Single-residue edits to an antibody Fv against an HTH arsR-type domain-containing protein

The target was an HTH arsR-type domain-containing protein, with the sequence: MEKEQHFSDNQQKIAKYSKALSHPVRVFILEHLAGNKCCYSGDMADILPIARSTLSEHLKELKKAGLIQGEINPPYIKYCVNRTNWEEAKELLGNFFNQ

The starting antibody Fv, numbered sequentially along each chain, was: VH: QITLKESGPTLVKPTQTLTLTCTFSGFSVDDDDVKVSWIRQPPGKALEWLALIQWDDHKRNNPSLKSRLTVTKDTSKNQVVLTMTNMDPVDTATYYCARLGFFDELEYWGQGTLVTVSS VL: DIQMTQSPSSLSTSVGDRVTITCRASQGIRNELAWYQQKPGKAPKLLIYEASSLQSGVASRFSGSGSGTDFTFTISSLQPEDVATYFCQQYFKAPHTFGQGTKLEIK

Structure prediction before any mutation:
């Protein structure tokens, strides 16, 4: 994994979380999880009009960023928001935009 | 099958640093999605949440104790370690470690260890 | 911090009676509330999570309900082994605060 030596830990995390939020499908998924905390097999596919392979790619991006946790690959799907990392993202992005 | 056990000193003098270890069986502290919390209970009083550490090393401390608490992971020993500085008689309590369940409920508890702080 | 207020602080009733304990959060916590039973000298035991879901291996006489700020824990028919202190806990937002507890005794 390549590391950016010119950037602080916070700058790198802000970039990571911002990338995760940079697609309306991923924003929708996170808003749904914020309201329901967890999603189970088939639930998200039933409410988003996108291909299953596209949904899988978005879930992988959210898990890579650490914003969700659990199993996102068939046949057993159960994933939830990661509250600790969500709060970190909120703090970092909030502080960034309040300066 | 899943068990947690707290260990450490039972008597600490005021101003000393307390170090408690939680040892796990039936799972690895680095297993995906694993979260562990520390909780304490003064005699006859309510439970107080102290800290949380995740498999990915993200941590949260109770703001009321923030500068006094350090929580770390030792994967090679399958342990989580709580360090609390500047102990005071008010910190006398039974200290528990617990593994969070999928919904962040405290699903598995250790037996607890009583720590008494007195001169 | 989210404050959790339990009522009553103690309760004495008879075997076979229905027991009700309430818990109120100082702000909305959705359904992210658990109930624990604690007997003297023992660690707490999880009974109910997500406000109303029964933990595996827990007797069906225990139940929970509520969402938002107001939550209820019920024992449908009190048994002698249910003498304990009961706590609610929110895990919606750290610190994951507990109620002060309800001590349950049999007359």
């Amino acid at each position: 994994m390549e590391k950016e030596q010119h950037f602080s830990d916070n700058q790198q995390k802000i970039a990571k979380y911002s990338k995760a939020l940079s697609h309306p499908v991923r924003v929708f998924i996170l808003e749904h999880l914020a309201g329901n905390k967890c999603c189970y097999s088939g639930d998200m596919a039933d409410i988003l009009p996108i291909a299953r392979s596209t949904l899988s790619e978005h879930l992988k991006e959210l898990k890579k960023a650490g914003l969700i946790q659990g199993e996102i690959n068939p046949p057993y799907i159960k994933y939830c928001v990661n509250r600790t990392n969500w709060e970190e993202a909120k703090e970092l992005l909030g502080n960034f935009f309040n300066q | 099958q899943i068990t947690l056990k707290e260990s450490g000193p039972t008597l600490v003098k005021p101003t000393q640093t307390l170090t408690l270890t939680c040892t796990f069986s039936g799972f690895s502290v680095d297993d995906d999605d694993v979260k562990v919390s520390w909780i304490r209970q003064p005699p006859g009083k309510a439970l107080e949440w102290l800290a949380l550490i995740q498999w990915d090393d993200h941590k949260r401390n109770n703001p009321s104790l923030k500068s006094r608490l350090t929580v770390t992971k030792d994967t090679s020993k399958n342990q989580v370690v709580l360090t609390m500085t500047n102990m005071d008689p008010v910190d006398t309590a039974t200290y528990y470690c617990a593994r969070l369940g999928f919904f962040d409920e405290l699903e598995y508890w250790g037996q607890g260890t009583l720590v008494t702080v007195s001169s | 911090d989210i404050q959790m207020t339990q009522s009553p602080s103690s309760l004495s009733t008879s075997v076979g009676d229905r027991v009700t304990i309430t818990c109120r959060a100082s702000q909305g916590i959705r359904n992210e509330l658990a109930w624990y039973q604690q007997k003297p000298g023992k660690a707490p035991k999880l009974l109910i999570y997500e406000a109303s879901s029964l933990q595996s291996g827990v007797a069906s006489r225990f139940s929970g309900s509520g969402s938002g700020t107001d939550f209820t824990f019920t024992i449908s028919s009190l048994q002698p082994e249910d003498v304990a202190t009961y706590f609610c806990q929110q895990y919606f937002k750290a610190p994951h605060t507990f109620g002060q507890g309800t001590k349950l005794e049999i007359k």

All structures and outcomes below were predicted by a structural model and, although plausible, have not been checked by experiment.

1. The light-chain edit R to K at position 30 gave a predicted loss relative to the starting design, the first baseline. This CDR-L1 arginine had hydrogen-bonded to the backbone of target A34, despite lying near the like-charged target R83. The lysine variant could not be placed reliably, suggesting that positive charge alone did not substitute for the guanidinium group.

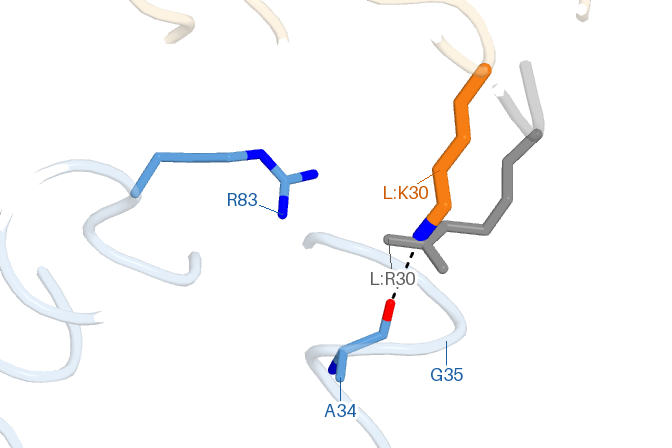
Light-chain R to K at position 30, with the old side chain gray, the new one orange and target A34, G35 and R83 blue. Dashes in these pictures mark polar contacts in a single prediction; the description keeps to bonds found in a majority of the models.

2. With F to G at position 102 of the heavy chain, the Fv was expected to be a weaker binder. The CDR-H3 ring had rested against target K78, Y79 and C80. Glycine left the binding mode uncertain, perhaps because it both removed that packing and loosened the loop.

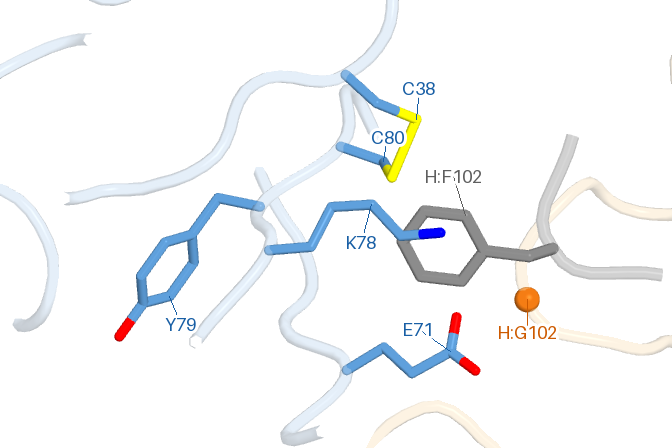
Heavy-chain F to G at position 102, beside target K78, Y79 and C80.

3. Heavy-chain D to N at position 56 was predicted to stabilize the complex and entered the baseline. This CDR-H2 residue exchanged a hydrogen bond to target N85 for one to the backbone of target K64, plausibly because an amide can donate to a carbonyl whereas a carboxylate cannot. The Fv also shifted: heavy-chain H58 met target Y17, and the backbone of heavy-chain K59 bonded to target K13. In return, heavy-chain Q54 lost target N82 and T84, and heavy-chain R60 approached the like charge of K13.

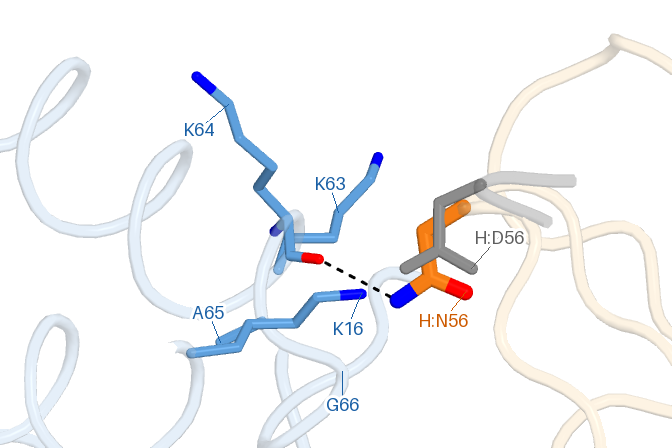
Heavy-chain D to N at position 56, near target K63, K64 and A65, with the earlier binder overlaid on the new pose.

4. A predicted loss followed heavy-chain F to N at position 102. In the shifted pose, the ring had covered target Q69, G70, E71 and C80. Asparagine kept the backbone hydrogen bond to Q69 but packed only against E71, and light-chain contacts with target G35 and N36 disappeared, although new bonds formed to target N82. Together with the glycine result, this suggested that the target's strands suited a large nonpolar side chain.

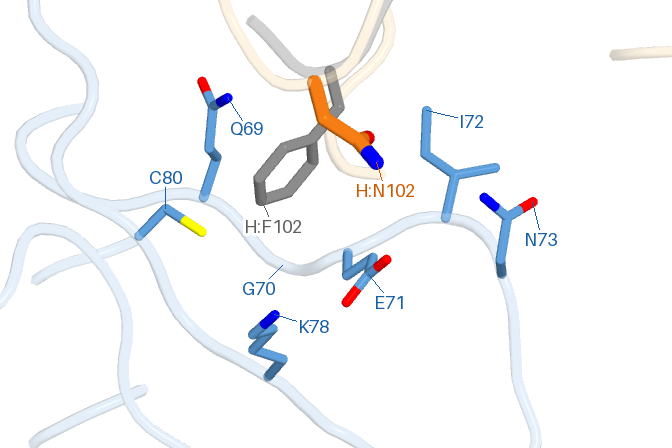
Heavy-chain F to N at position 102, with target Q69, G70, E71 and C80.

5. Light-chain K to V at position 93 was predicted to destabilize the complex severely. The CDR-L3 lysine had lain against target E87, where a long, positive side chain is a natural partner. The short, branched valine yielded no dependable pose, so its contacts could not be assessed.

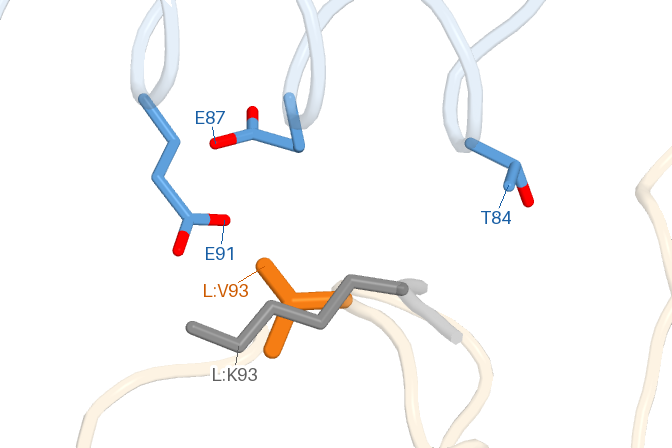
Light-chain K to V at position 93, near target T84, E87 and E91.

6. Heavy-chain H to W at position 58 left predicted binding about the same, and histidine stayed. It had packed against target K13 and Y17 and hydrogen-bonded to Y17 and E88. Tryptophan gave up those bonds but extended the packing to target K16, so its broader ring may have compensated.

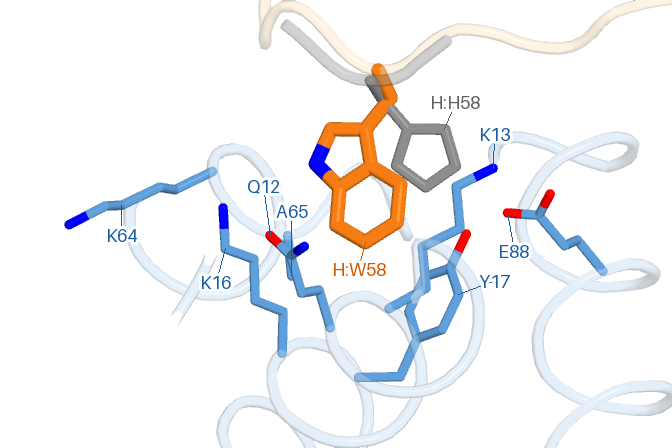
Heavy-chain H to W at position 58, among target K13, K16, Y17 and E88.

7. The variant with light-chain K to G at position 93 was expected to be a weaker binder. Glycine lost the packing against target E87 and formed no lasting contact of its own. Elsewhere, light-chain R30 left target N36, while heavy-chain Q54 regained target N82. As with valine, the loss of lysine's reach or charge was a plausible cause.

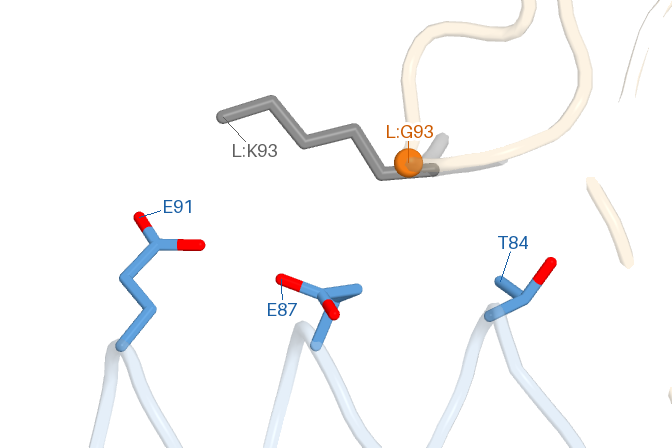
Light-chain K to G at position 93, with target T84, E87 and E91.

8. Heavy-chain R to L at position 60 produced a predicted gain and was carried forward. The CDR-H2 arginine had formed a salt bridge with target E88 but sat close to target K13. Leucine packed against target T84 and E88, so relief from repulsion may have outweighed the lost bridge. Heavy-chain K35 and Q54 also gained hydrogen bonds to target N82, and heavy-chain H58 to target K16, while light-chain contacts with target G35 and N36 lapsed.

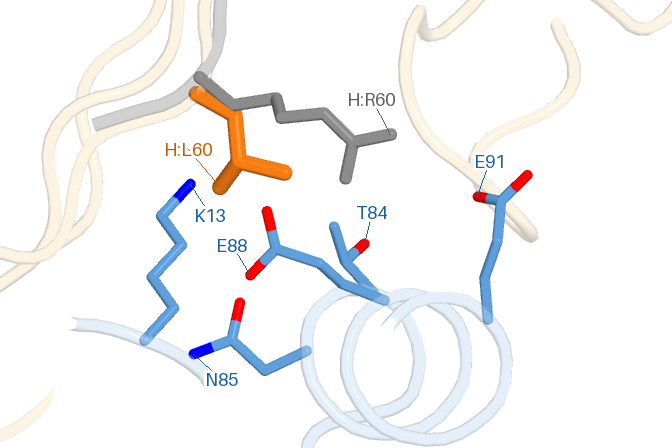
Heavy-chain R to L at position 60, beside target K13, T84 and E88.

9. Light-chain F to W at position 92 was predicted to destabilize the complex. Both rings lay against target R83 and E87, but with tryptophan, light-chain R30 and E32 no longer packed against R83. The bulkier CDR-L3 residue may have disturbed its neighbours without adding a partner.

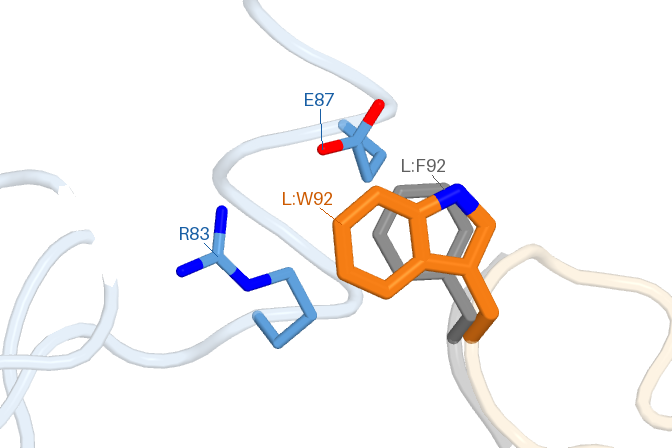
Light-chain F to W at position 92, against target R83 and E87.

10. For heavy-chain D to W at position 32, the predicted loss was large. The CDR-H1 aspartate had packed against target K63 and formed a salt bridge with it. The tryptophan variant had no trustworthy pose, possibly because a bulky, neutral ring had replaced a compact charge partner.

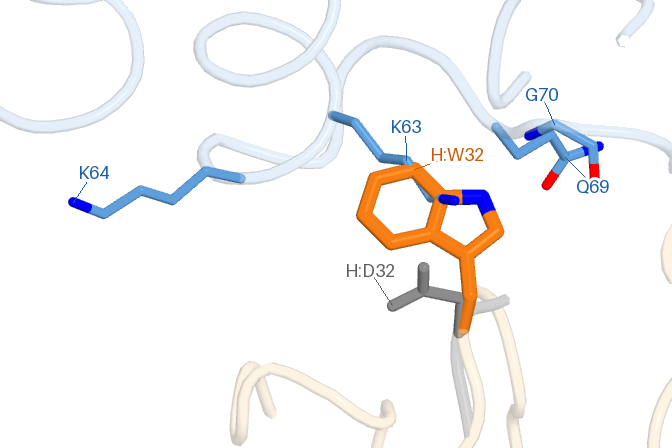
Heavy-chain D to W at position 32, overlaid on the earlier design's pose near target K63, K64, Q69 and G70.

11. Heavy-chain Q to E at position 54 was expected to make a stronger binder and joined the baseline. The CDR-H2 glutamine had hydrogen-bonded to target N82 and N85, whereas glutamate bonded only to N85. Heavy-chain D104 also lost its bond to target T84, so the contacts did not explain the gain.

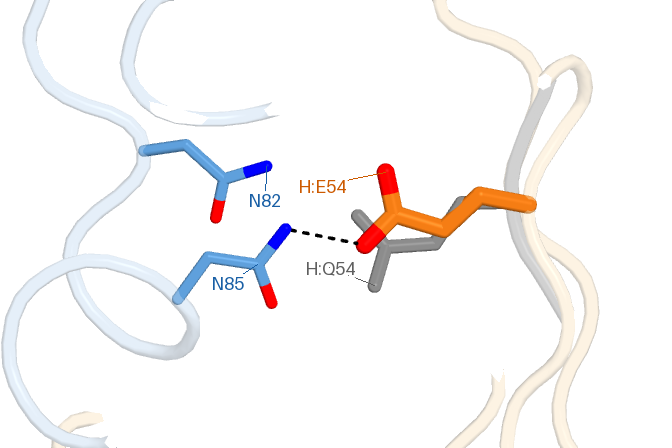
Heavy-chain Q to E at position 54, with target N82 and N85.

12. Light-chain N to D at position 31 made no appreciable predicted difference and was not kept. Asparagine had lacked a persistent partner, while aspartate formed a salt bridge with target K37. A charge pair on this target loop may have only just repaid the cost of displacing water.

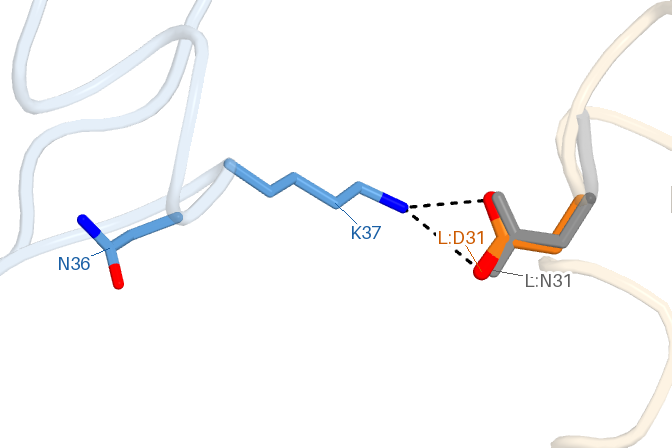
Light-chain N to D at position 31, beside target N36 and K37.

13. Heavy-chain H to N at position 58 brought a predicted loss. Asparagine hydrogen-bonded to target K16 and N85, but gave up histidine's packing against target K13 and Y17 and its bonds to Y17 and E88. Since tryptophan had been tolerated without those bonds, ring packing seemed the more important feature.

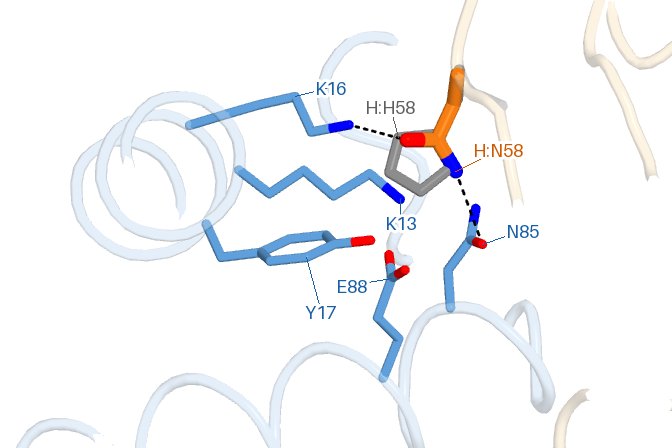
Heavy-chain H to N at position 58, among target K13, K16, Y17, N85 and E88.

14. With light-chain A to H at position 94, the Fv was expected to be a much weaker binder. Both CDR-L3 residues only grazed target T84, and heavy-chain D104 regained its bond to that threonine. The contacts left the loss unexplained, although histidine may have been too large for the site.

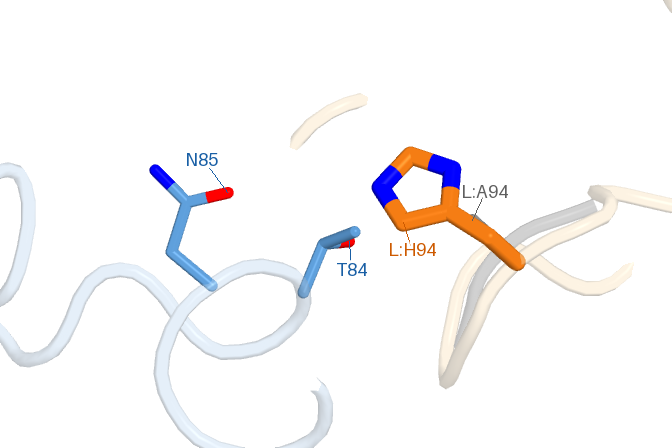
Light-chain A to H at position 94, near target T84 and N85.

15. Heavy-chain D to Y at position 104 was predicted to destabilize the complex. The CDR-H3 aspartate had made only glancing contact with target Q69, N82 and T84, whereas tyrosine hydrogen-bonded to N82 and packed against N82 and T84. These added contacts gave no clue to the cause of the loss.

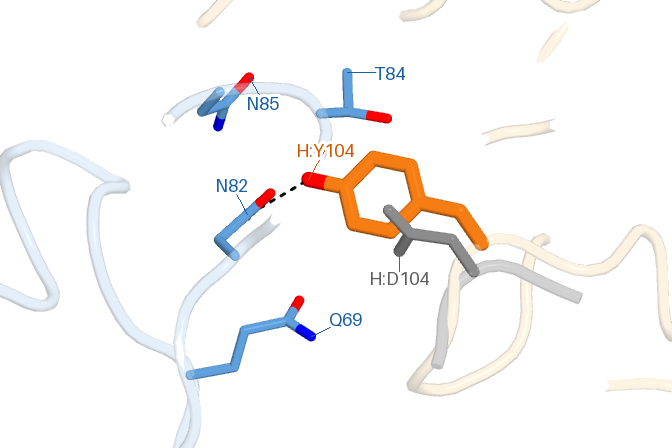
Heavy-chain D to Y at position 104, with target Q69, N82 and T84.

16. Light-chain E to Y at position 32 was predicted to be roughly neutral, and the baseline stood. Tyrosine kept glutamate's packing against target R83 and added a hydrogen bond to it, but light-chain R30 lost its own packing there. The two effects may have cancelled.

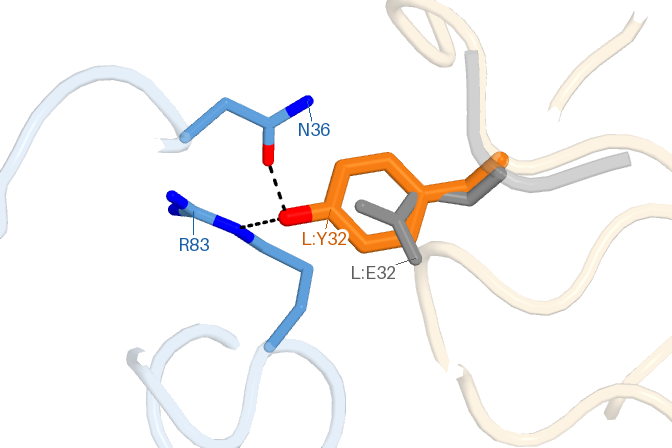
Light-chain E to Y at position 32, beside target N36 and R83.

17. Light-chain R to E at position 30 resulted in a predicted loss. Arginine had packed against target R83 despite their like charges, while glutamate scarcely reached target K37 or R83. Because lysine had also fared poorly, arginine's length and flat guanidinium group probably mattered more than its charge.

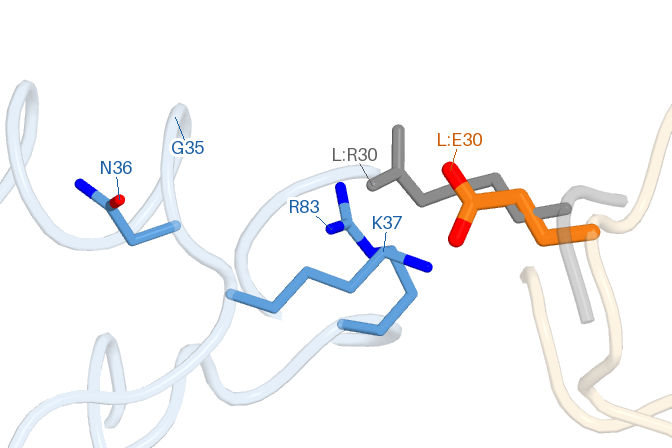
Light-chain R to E at position 30, near target K37 and R83.

The best design combined three heavy-chain edits in CDR-H2: Q to E at position 54, D to N at position 56 and R to L at position 60. It was expected to be a much stronger binder than the starting Fv, and its interface was modelled with moderate confidence.

Its sequence was: VH: QITLKESGPTLVKPTQTLTLTCTFSGFSVDDDDVKVSWIRQPPGKALEWLALIEWNDHKLNNPSLKSRLTVTKDTSKNQVVLTMTNMDPVDTATYYCARLGFFDELEYWGQGTLVTVSS VL: DIQMTQSPSSLSTSVGDRVTITCRASQGIRNELAWYQQKPGKAPKLLIYEASSLQSGVASRFSGSGSGTDFTFTISSLQPEDVATYFCQQYFKAPHTFGQGTKLEIK

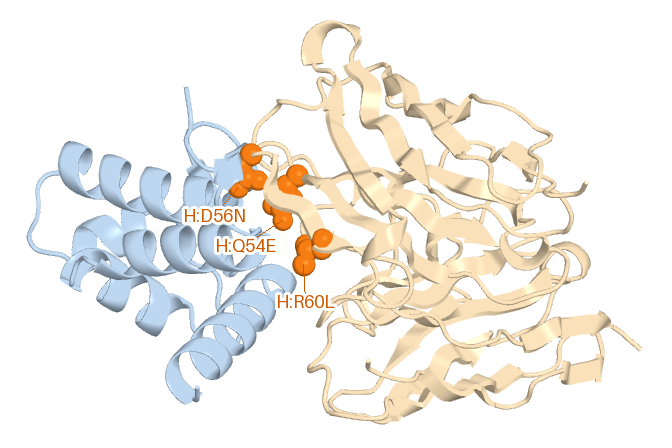
The final complex, with the target pale blue, the binder pale orange and side chains that differ from the start as orange spheres.

On the heavy chain, the predictions favored a compact acid at position 32 facing target K63, and phenylalanine at 102 across target Q69, G70, E71 and C80. In CDR-H2 they favored glutamate at 54 beside target N85, a neutral amide at 56 for the backbone of target K64, a ring at 58 against target K13 and Y17, and uncharged leucine at 60 against target T84. Heavy-chain D33 and K35 and light-chain H96 supplied further hydrogen bonds but were not varied.

On the light chain, the predictions favored arginine at 30 and phenylalanine at 92 around target R83, lysine at 93 against target E87, and a small residue at 94. They argued against removing the heavy-chain rings, shortening light-chain K93, or adding bulk at heavy-chain positions 32 and 104 or light-chain positions 92 and 94. An extra hydrogen bond or salt bridge was not in itself enough for a predicted gain.